Side-chain preferences of a nanobody designed against a Nostocaceae McjB-domain protein

The target was a Nostocaceae protein annotated as containing the C-terminal domain of the microcin J25-processing protein McjB, and the sequence used may represent only one domain of it. Its binding site combined an exposed strand edge, a hydrophobic helical patch and a neighbouring acidic stretch.

Target sequence: MLVMNNDFIDQLREELDIWDNSPTECDGHSKVLSTILFNKGIEHIICCGSFQWIGHGQVSPHYWIELPSGNLTIDYRARMWCRVMKNPQLVDVEVPHSIFKSAYWNQVEYTKIQKLIPEEFGIPLEDWLFKILTVSI

Starting nanobody sequence: QVQLQESGGGLVQAGGSLRLSCAASERLSSFAVIGWYRQAPGKEREFVATISNFGVTAYADSVKGRFTISRDNAKNTVYLQMNSLKPEDTAVYYCAAYRFRGGKPTFYWGQGTQVTVSS

Computed backbone of the complex, before any changes:
């Protein structure tokens, strides 16, 4: 069983940040990250639902990952969607990104419709598909 | 160089419908998202709707339920079906495409098409 202390989370974040540049949106990116987590033996859940930036807009379907052991959310695309929804010329949006505590966020709301384990999500990806989804890495 | 060409704008009565088209000079799959923004006189450009390669859609709250974005990959074209139009929808509508590379986003813009909704 992996220990979810701050050092472990910081190391995991550094490893997952590499893949932020993949040419994928929320479902494809979730498949890449889930494959990495699966190969590392890290228990996780893939969530599907919607993402609302209150007062601005909604993304549907949206995919993200939760780590139940640490009450953590992994989402590398919510901030991108907020930049798209607010004004494409704005650069900074105070919205969660990367690995963060699953907590109340005043400006954003996740609505979870479905939870999948990696096997139900087609994880791990076959090598050829992983390479295609990460071609820019 | 990426080129985005809008069409389908015009004058329409309140409650009416229009369909905007955006033809791209590249395959749509080369963009993370492509969609529509609008700008009314004296206002900042605002988000309307986008669609991703995998069909993920995002809508501004002001248009959700009235506007529908769609794509035709064979024609390299994205559509915005606008129903139940209101005078507040009057604006220049711009097609925009986005590539994310980490770091700064890159946006590509069309020239815009005028939509005018009369009361």
């Amino acid at each position: 069983m992996l220990v979810m202390n701050n050092d472990f989370i910081d190391q995991l974040r550094e490893e997952l940040d590499i893949w932020d540049n993949s040419p994928t949106e929320c479902d494809g990116h979730s498949k890449v990250l889930s494959t990495i987590l699966f190969n590392k033996g890290i228990e996780h859940i893939i969530c599907c639902g919607s993402f609302q930036w209150i007062g601005h807009g909604q993304v549907s379907p949206h995919y993200w990952i939760e780590l139940p052991s640490g009450n953590l959310t992994i989402d590398y695309r919510a901030r991108m969607w907020c930049r798209v929804m607010k004004n494409p010329q704005l650069v900074d949006v105070e919205v969660p990104h990367s690995i963060f505590k699953s907590a109340y966020w005043n400006q954003v709301e996740y609505t979870k419709i479905q939870k999948l384990i990696p096997e139900e999500f087609g994880i791990p990806l076959e090598d050829w598909l992983f390479k295609i989804l990460t071609v820019s890495i | 160089q990426v080129q985005l060409q809008e069409s389908g704008g015009g004058l329409v009565q309140a409650g009416g419908s229009l369909r905007l088209s955006c033809a791209a000079s590249e395959r749509l799959s080369s963009f993370a998202v492509i969609g529509w923004y609008r700008q009314a006189p004296g206002k900042e450009r605002e988000f309307v709707a986008t669609i991703s390669n995998f069909g993920v859609t995002a809508y501004a709250d002001s248009v959700k339920g009235r506007f529908t974005i769609s794509r035709d990959n064979a024609k390299n074209t994205v559509y915005l079906q606008m129903n139940s139009l209101k005078p507040e929808d009057t604006a220049v509508y711009y097609c925009a495409a986005y590539r994310f590379r980490g770091g700064k986003p890159t946006f590509y813009w069309g020239q815009g098409t005028q939509v005018t909704v009369s009361s």

In the starting complex, binder T57, Y59 and D61, running from CDR2 into the framework, paired backbone to backbone with target S60, Q58 and H56. Binder V33, F47, T50 and Y98 covered the helical patch of target M80, W81, V84 and M85, while the tip of CDR2 lay beside target E25 and D27. Residues are numbered sequentially along each chain, without an antibody numbering scheme.

All structures and effects on binding described here came from computational prediction, not from laboratory measurement. Each design carried one swap and was compared with the incumbent, the best design up to that point, from which it was made.

1. The swap N53→S shortened a binder CDR2 residue that only grazed target E25. Predicted affinity for the target was essentially unchanged, and the starting design remained the incumbent. Serine made the same marginal contact, suggesting that neither small polar side chain contributed much here.

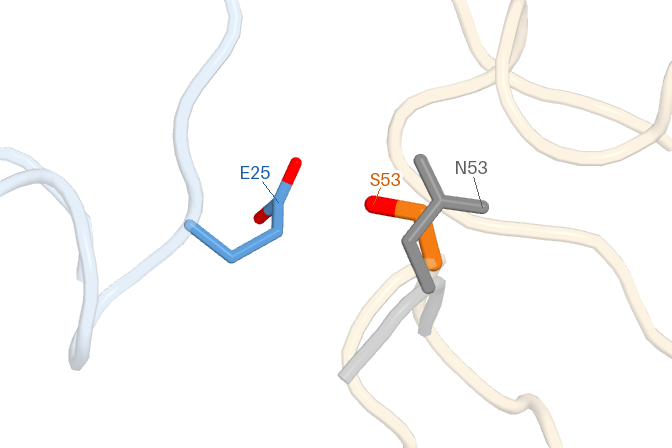
The binder swap N53→S beside target E25, with the old side chain in gray, the new one in orange and the target in blue. Throughout, dashed lines are the polar contacts of just the one model drawn; the text counts only contacts that most of the models share.

2. In the binder's CDR3, F100→R replaced a phenylalanine that lightly brushed target S22 and R77. Modelled engagement of the target intensified, and this design became the incumbent. The arginine formed a hydrogen bond with target N21, while binder F54 lost its contact with target D27. A long, flexible hydrogen-bond donor probably suited this polar edge of the site better than a hydrophobic ring.

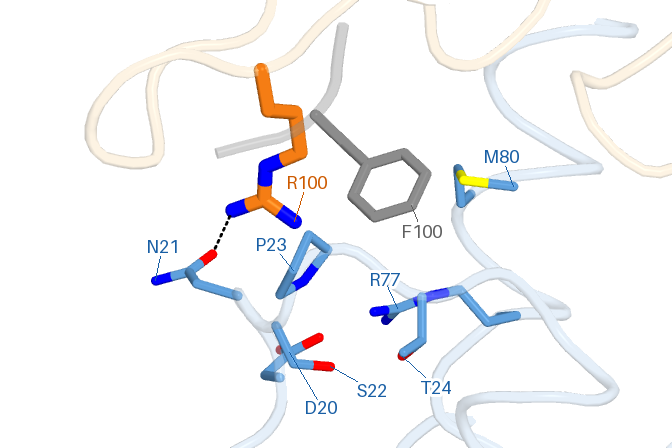
The binder swap F100→R among target D20, N21, S22, R77 and M80.

3. The swap R100→Y put tyrosine in place of the binder arginine that bonded to target N21. The result was a loss of predicted affinity, so arginine was kept. Tyrosine rested against target M80 but did not reproduce the hydrogen bond. With both aromatic residues trailing arginine, the position appeared to reward polar reach or positive charge over ring packing.

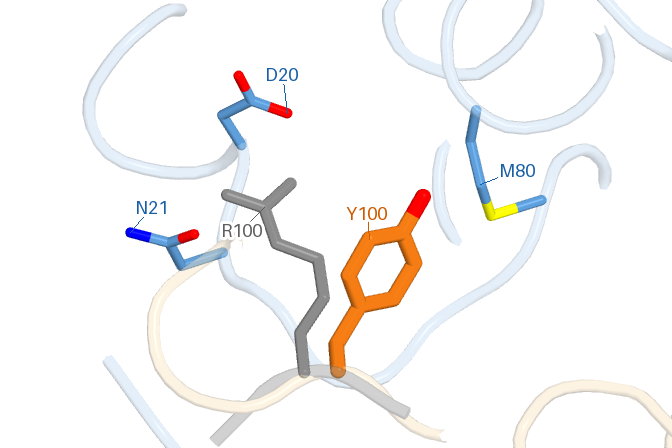
The binder swap R100→Y with target D20, N21 and M80.

4. The swap T57→P altered a binder CDR2 residue that paired with the backbone of target S60 and also hydrogen-bonded to it through its side chain. Carrying proline, the binder was predicted to be severely impaired relative to the incumbent, and threonine stayed. The complex could not be modelled reliably. Proline lacks both a backbone amide hydrogen and a hydroxyl, and it restricts the chain's conformation, so it probably disrupted the strand pairing.

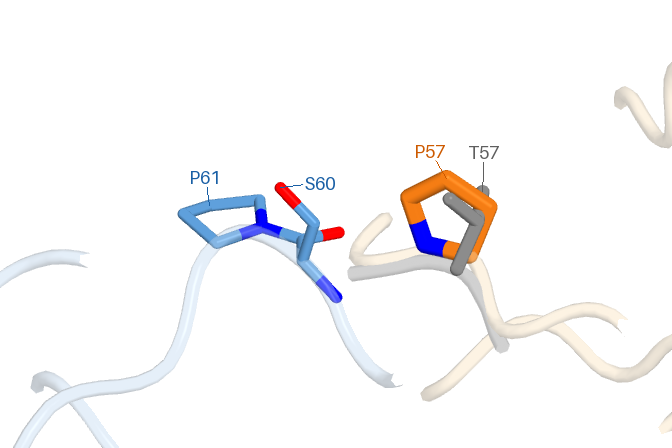
The binder swap T57→P, laid onto the earlier design's pose, with target S60 and P61.

5. The swap V56→T introduced a hydroxyl into CDR2 where the binder's valine lay against target C26, P61 and W81. Computed affinity improved, and the design became the incumbent, carrying both T56 and R100. Threonine gave up the contact with target C26 but kept those with P61 and W81, and it hydrogen-bonded to the backbone of P61. Binder T50 also came against target W81, and binder F54 returned to target D27. The likely advantage was a new polar bond achieved with almost no change in shape.

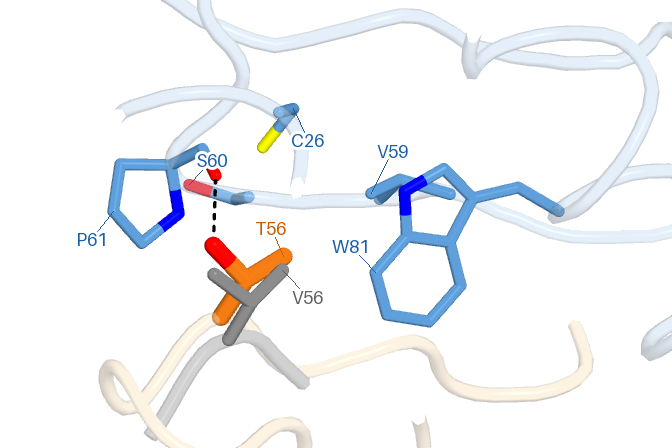
The binder swap V56→T among target C26, V59, S60, P61 and W81.

6. The swap A58→F placed a ring where a CDR2 alanine of the binder nestled against target V59, W81 and M85. Predicted engagement waned sharply, and the incumbent stood. No dependable binding arrangement emerged, leaving the new contacts unknown. Although the surroundings were hydrophobic, a space that fitted a methyl group beside the paired strands probably could not hold phenylalanine.

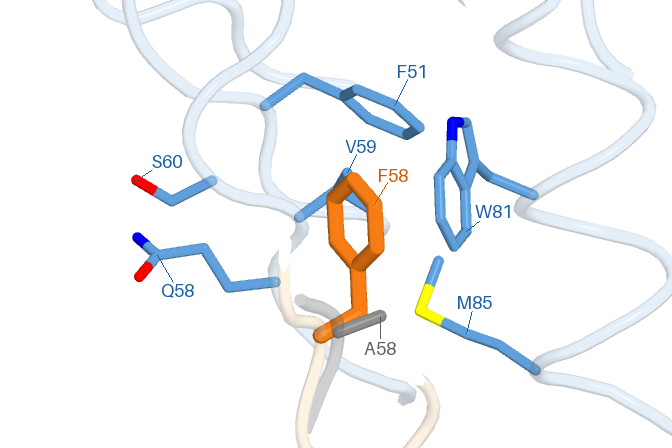
The binder swap A58→F, superimposed on the earlier design's pose, with target F51, V59, W81 and M85.

7. The swap T56→L removed the binder threonine that bonded to the backbone of target P61 and touched both P61 and W81. This design showed a large loss of predicted affinity and was set aside. Its placement on the target was uncertain. The missing hydroxyl was unlikely to be the whole explanation, because valine had been accommodated without one. Leucine is longer and branches farther from the backbone, which may have spoiled the fit.

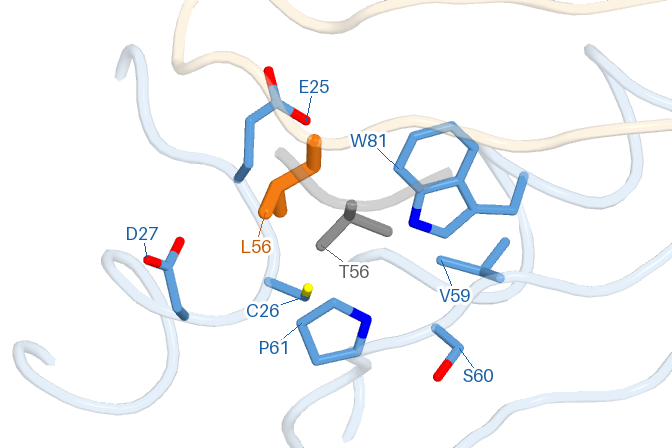
The binder swap T56→L with target C26, V59, S60, P61 and W81.

8. At the tip of the binder's CDR2, F54→W enlarged a ring that lay against target E25 and D27. With tryptophan, the binder was about equal to the incumbent in modelled binding, and the swap was not carried forward. The indole touched the same target residues, so additional aromatic surface apparently offered little beside these carboxylates.

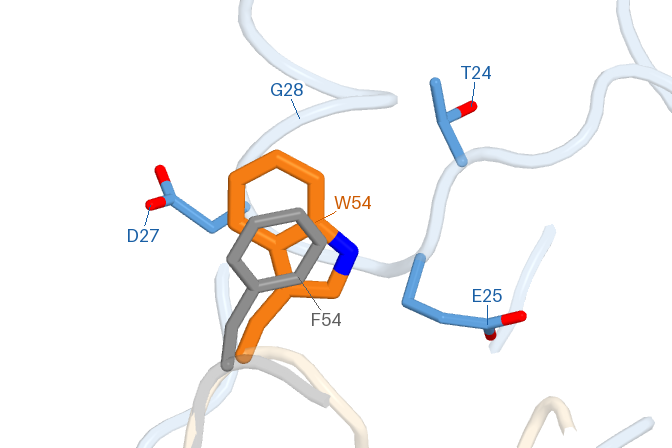
The binder swap F54→W beside target T24, E25, D27 and G28.

9. The swap T56→Y exchanged the binder threonine, seated against target P61 and W81, for a much larger hydroxyl-bearing residue. Predicted affinity was greatly reduced, and threonine was retained. Tyrosine touched target C26, D27, P61, Y63 and W81, and it hydrogen-bonded to D27 instead of the P61 backbone. Binder S52 and N53 gained hydrogen bonds to target E25, as did binder D61 to target G55, while binder F54 lost contact with target D27. These richer contacts did not explain the outcome. As with leucine, losing a compact side chain branched next to the backbone may have mattered more.

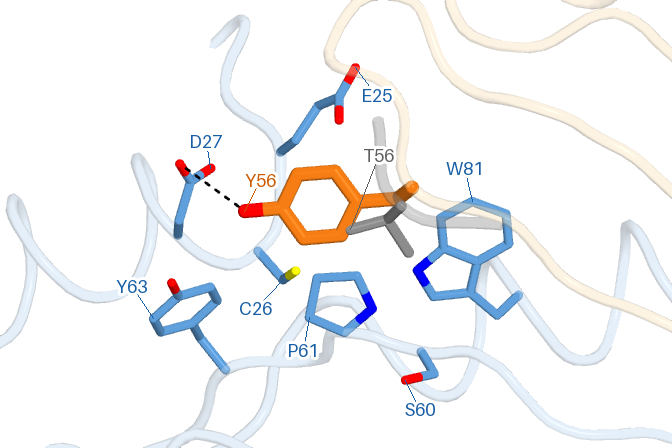
The binder swap T56→Y among target E25, C26, D27, P61, Y63 and W81.

10. The swap A58→Q introduced a flexible polar side chain where the binder's alanine met target V59, W81 and M85. Computed engagement fell steeply, and alanine stayed. The prediction gave no trustworthy arrangement of the two proteins. Burying an amide among hydrophobic groups may have been costly, but the similar result with phenylalanine pointed to size as the shared problem.

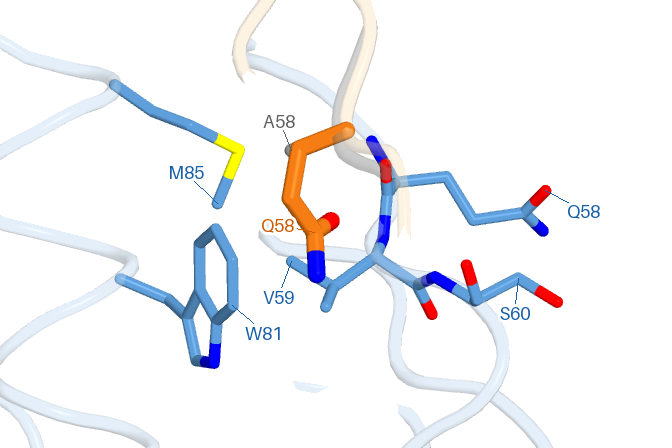
The binder swap A58→Q, laid onto the earlier design's pose, with target V59, S60, W81 and M85.

11. The swap F54→H substituted a smaller, polar ring for the binder phenylalanine resting on target E25 and D27. The design reached approximate parity in predicted affinity and did not displace the incumbent. Histidine hydrogen-bonded to target D27 and, through its backbone, to target E25. Meanwhile, binder R100 lost a salt bridge to target D20 that was present in the incumbent. These changes may have offset one another, or the new bonds may have been worth little in competition with water.

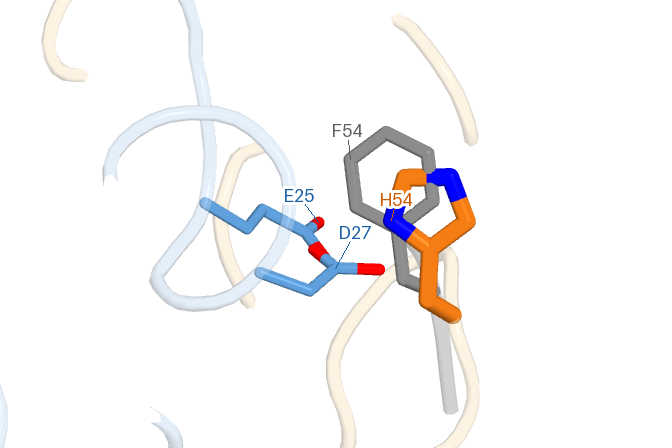
The binder swap F54→H with target E25 and D27.

12. The swap F54→S removed the binder's ring from its place against target E25 and D27 altogether. Carrying serine, the binder was improved in predicted binding, and it became the incumbent with S54, T56 and R100. Serine scarcely reached either acidic residue, and binder W109 lost its contact with target P88, so the contacts did not account for the gain. One possibility is that a small polar residue left the carboxylates better hydrated than any of the rings had.

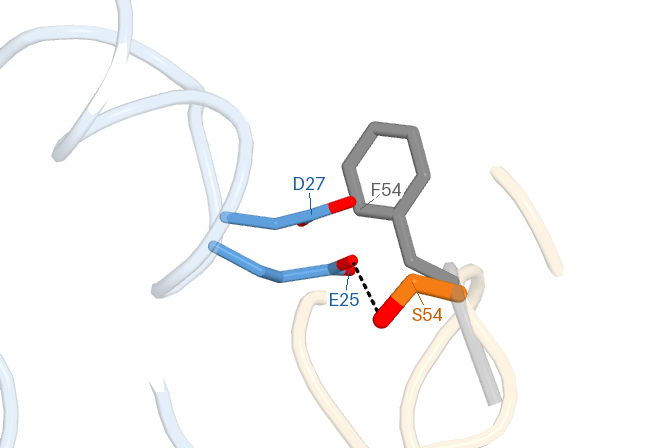
The binder swap F54→S beside target E25 and D27.

13. The swap N53→Y placed a large aromatic residue where the binder's asparagine skimmed target E25. Modelled affinity was about the same, and asparagine was kept. Tyrosine found no consistent partner on the target, although binder W109 regained contact with target P88. Together with the earlier serine result, this suggested that position 53 lay largely outside the working interface.

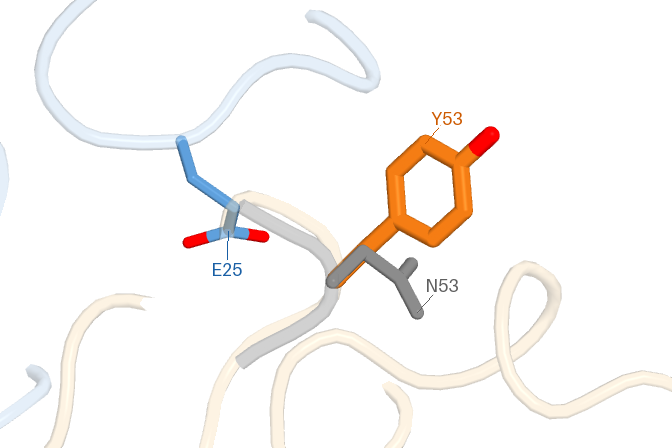
The binder swap N53→Y with target E25.

14. The swap S52→R lengthened a binder CDR2 residue that sat against target E25 and W81. Predicted engagement waned markedly, and the incumbent was retained. Arginine kept both contacts and formed a salt bridge with target E25, but it also approached the positively charged target R77. Binder V33 lost contact with target V84, binder T50 left both W81 and V84, and binder R100 came near target R83, another like charge. Binder D61 and W109 gained contacts with target G55 and P88, respectively. Charge repulsion and loosened packing over the helical patch probably outweighed the additions.

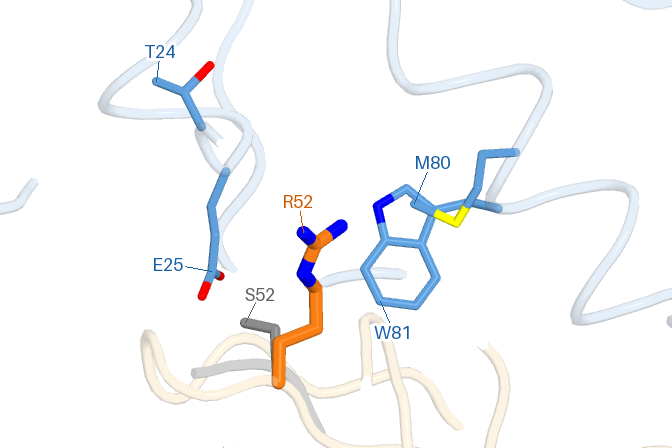
The binder swap S52→R among target T24, E25, M80 and W81.

15. The swap Y59→H changed a binder CDR2 residue whose backbone paired with that of target Q58. Predicted affinity stayed near parity, and tyrosine remained in place. Histidine preserved the same hydrogen bond. Because that interaction belonged to the main chain, the identity of the ring presumably mattered little.

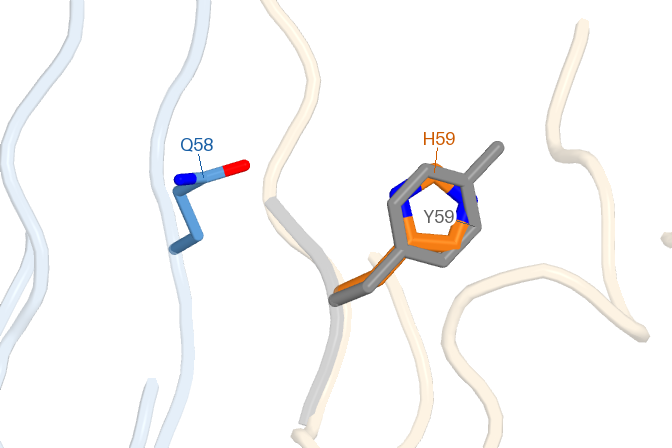
The binder swap Y59→H beside target Q58.

16. The swap S52→H put an imidazole where the binder's serine touched target E25 and W81. With histidine, the binder was impaired in computed binding relative to the incumbent, and serine was kept. Both contacts persisted, and binder R100 gained a hydrogen bond to target N21, so the contacts offered no clear cause. Taken with the larger penalty for arginine, the result suggested limited room at position 52.

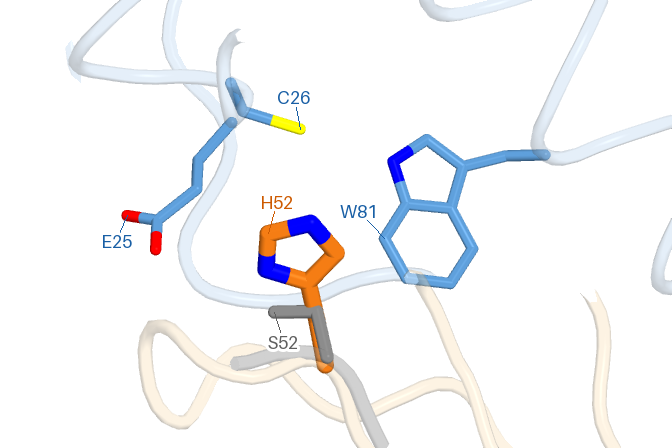
The binder swap S52→H with target E25, C26 and W81.

17. The swap T56→L, now made in the binder carrying S54, again replaced the threonine that bonded to the backbone of target P61 and lay against P61 and W81. Predicted affinity was strongly reduced, and the incumbent stood. Leucine touched only target P61, with neither the hydrogen bond nor the W81 contact. Binder T50 also parted from target W81, and binder D61 lost its packing against target H56. A poor steric fit seemed likely, whether binder position 54 held phenylalanine or serine.

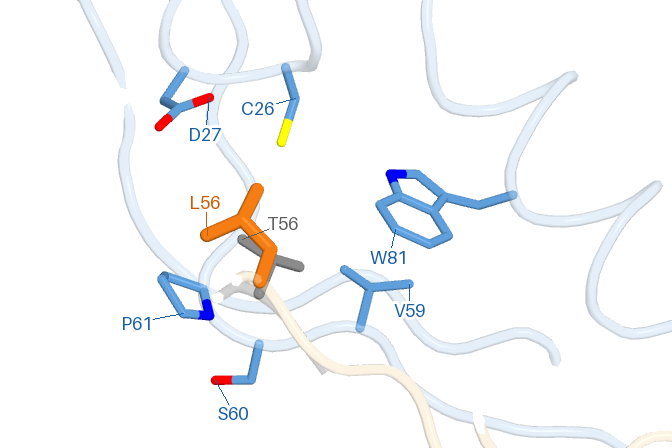
The binder swap T56→L among target C26, D27, V59, S60, P61 and W81.

The best design overall was design 12, which combined F54→S, V56→T and F100→R and was predicted to bind far better than the starting nanobody. Its interface was modelled with confidence. In that model, binder R100 formed a salt bridge with target D20, hydrogen-bonded to the backbone of the same residue and lay against target M80, despite the nearby positive charge of target R77.

Final nanobody sequence: QVQLQESGGGLVQAGGSLRLSCAASERLSSFAVIGWYRQAPGKEREFVATISNSGTTAYADSVKGRFTISRDNAKNTVYLQMNSLKPEDTAVYYCAAYRRRGGKPTFYWGQGTQVTVSS

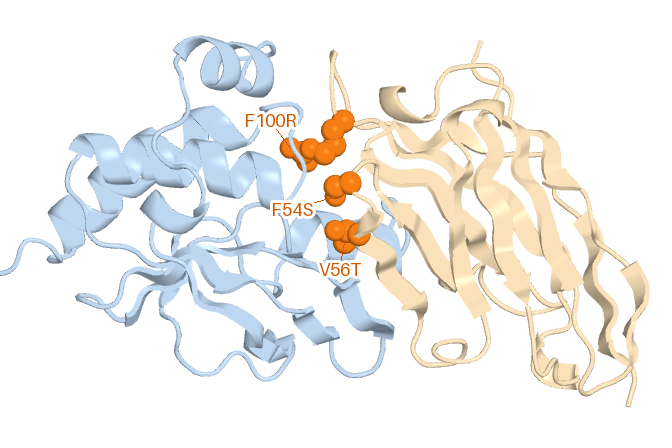
The whole final complex, with the target in pale blue, the binder in pale orange and the side chains that differ from the start as orange spheres.

Taken together, the predictions favored a binder that paired with the target's exposed strand while covering the adjacent hydrophobic patch. Binder T57, Y59 and D61 carried the pairing with target S60, Q58 and H56. Binder V33, Y37, F47, T50, Y98 and F107 surrounded target M80, W81, V84, M85 and P88, although these binder positions were never varied and their preferences remained untested.

Among the binder positions that were varied, the predictions favored compact residues near target W81: serine at 52, alanine at 58, and threonine at 56, where a valine-like shape came with a hydroxyl for the target backbone. They also favored serine over a ring at 54, and arginine at 100 within reach of target D20 and N21. Binder positions 53 and 59 tolerated the alternatives tried. The predictions argued against proline at 57, larger side chains at 52, 56 or 58, and aromatic residues at 100. Around the closely fitted centre of this site, additional contacts did not appear to compensate for a side chain of unsuitable size or shape.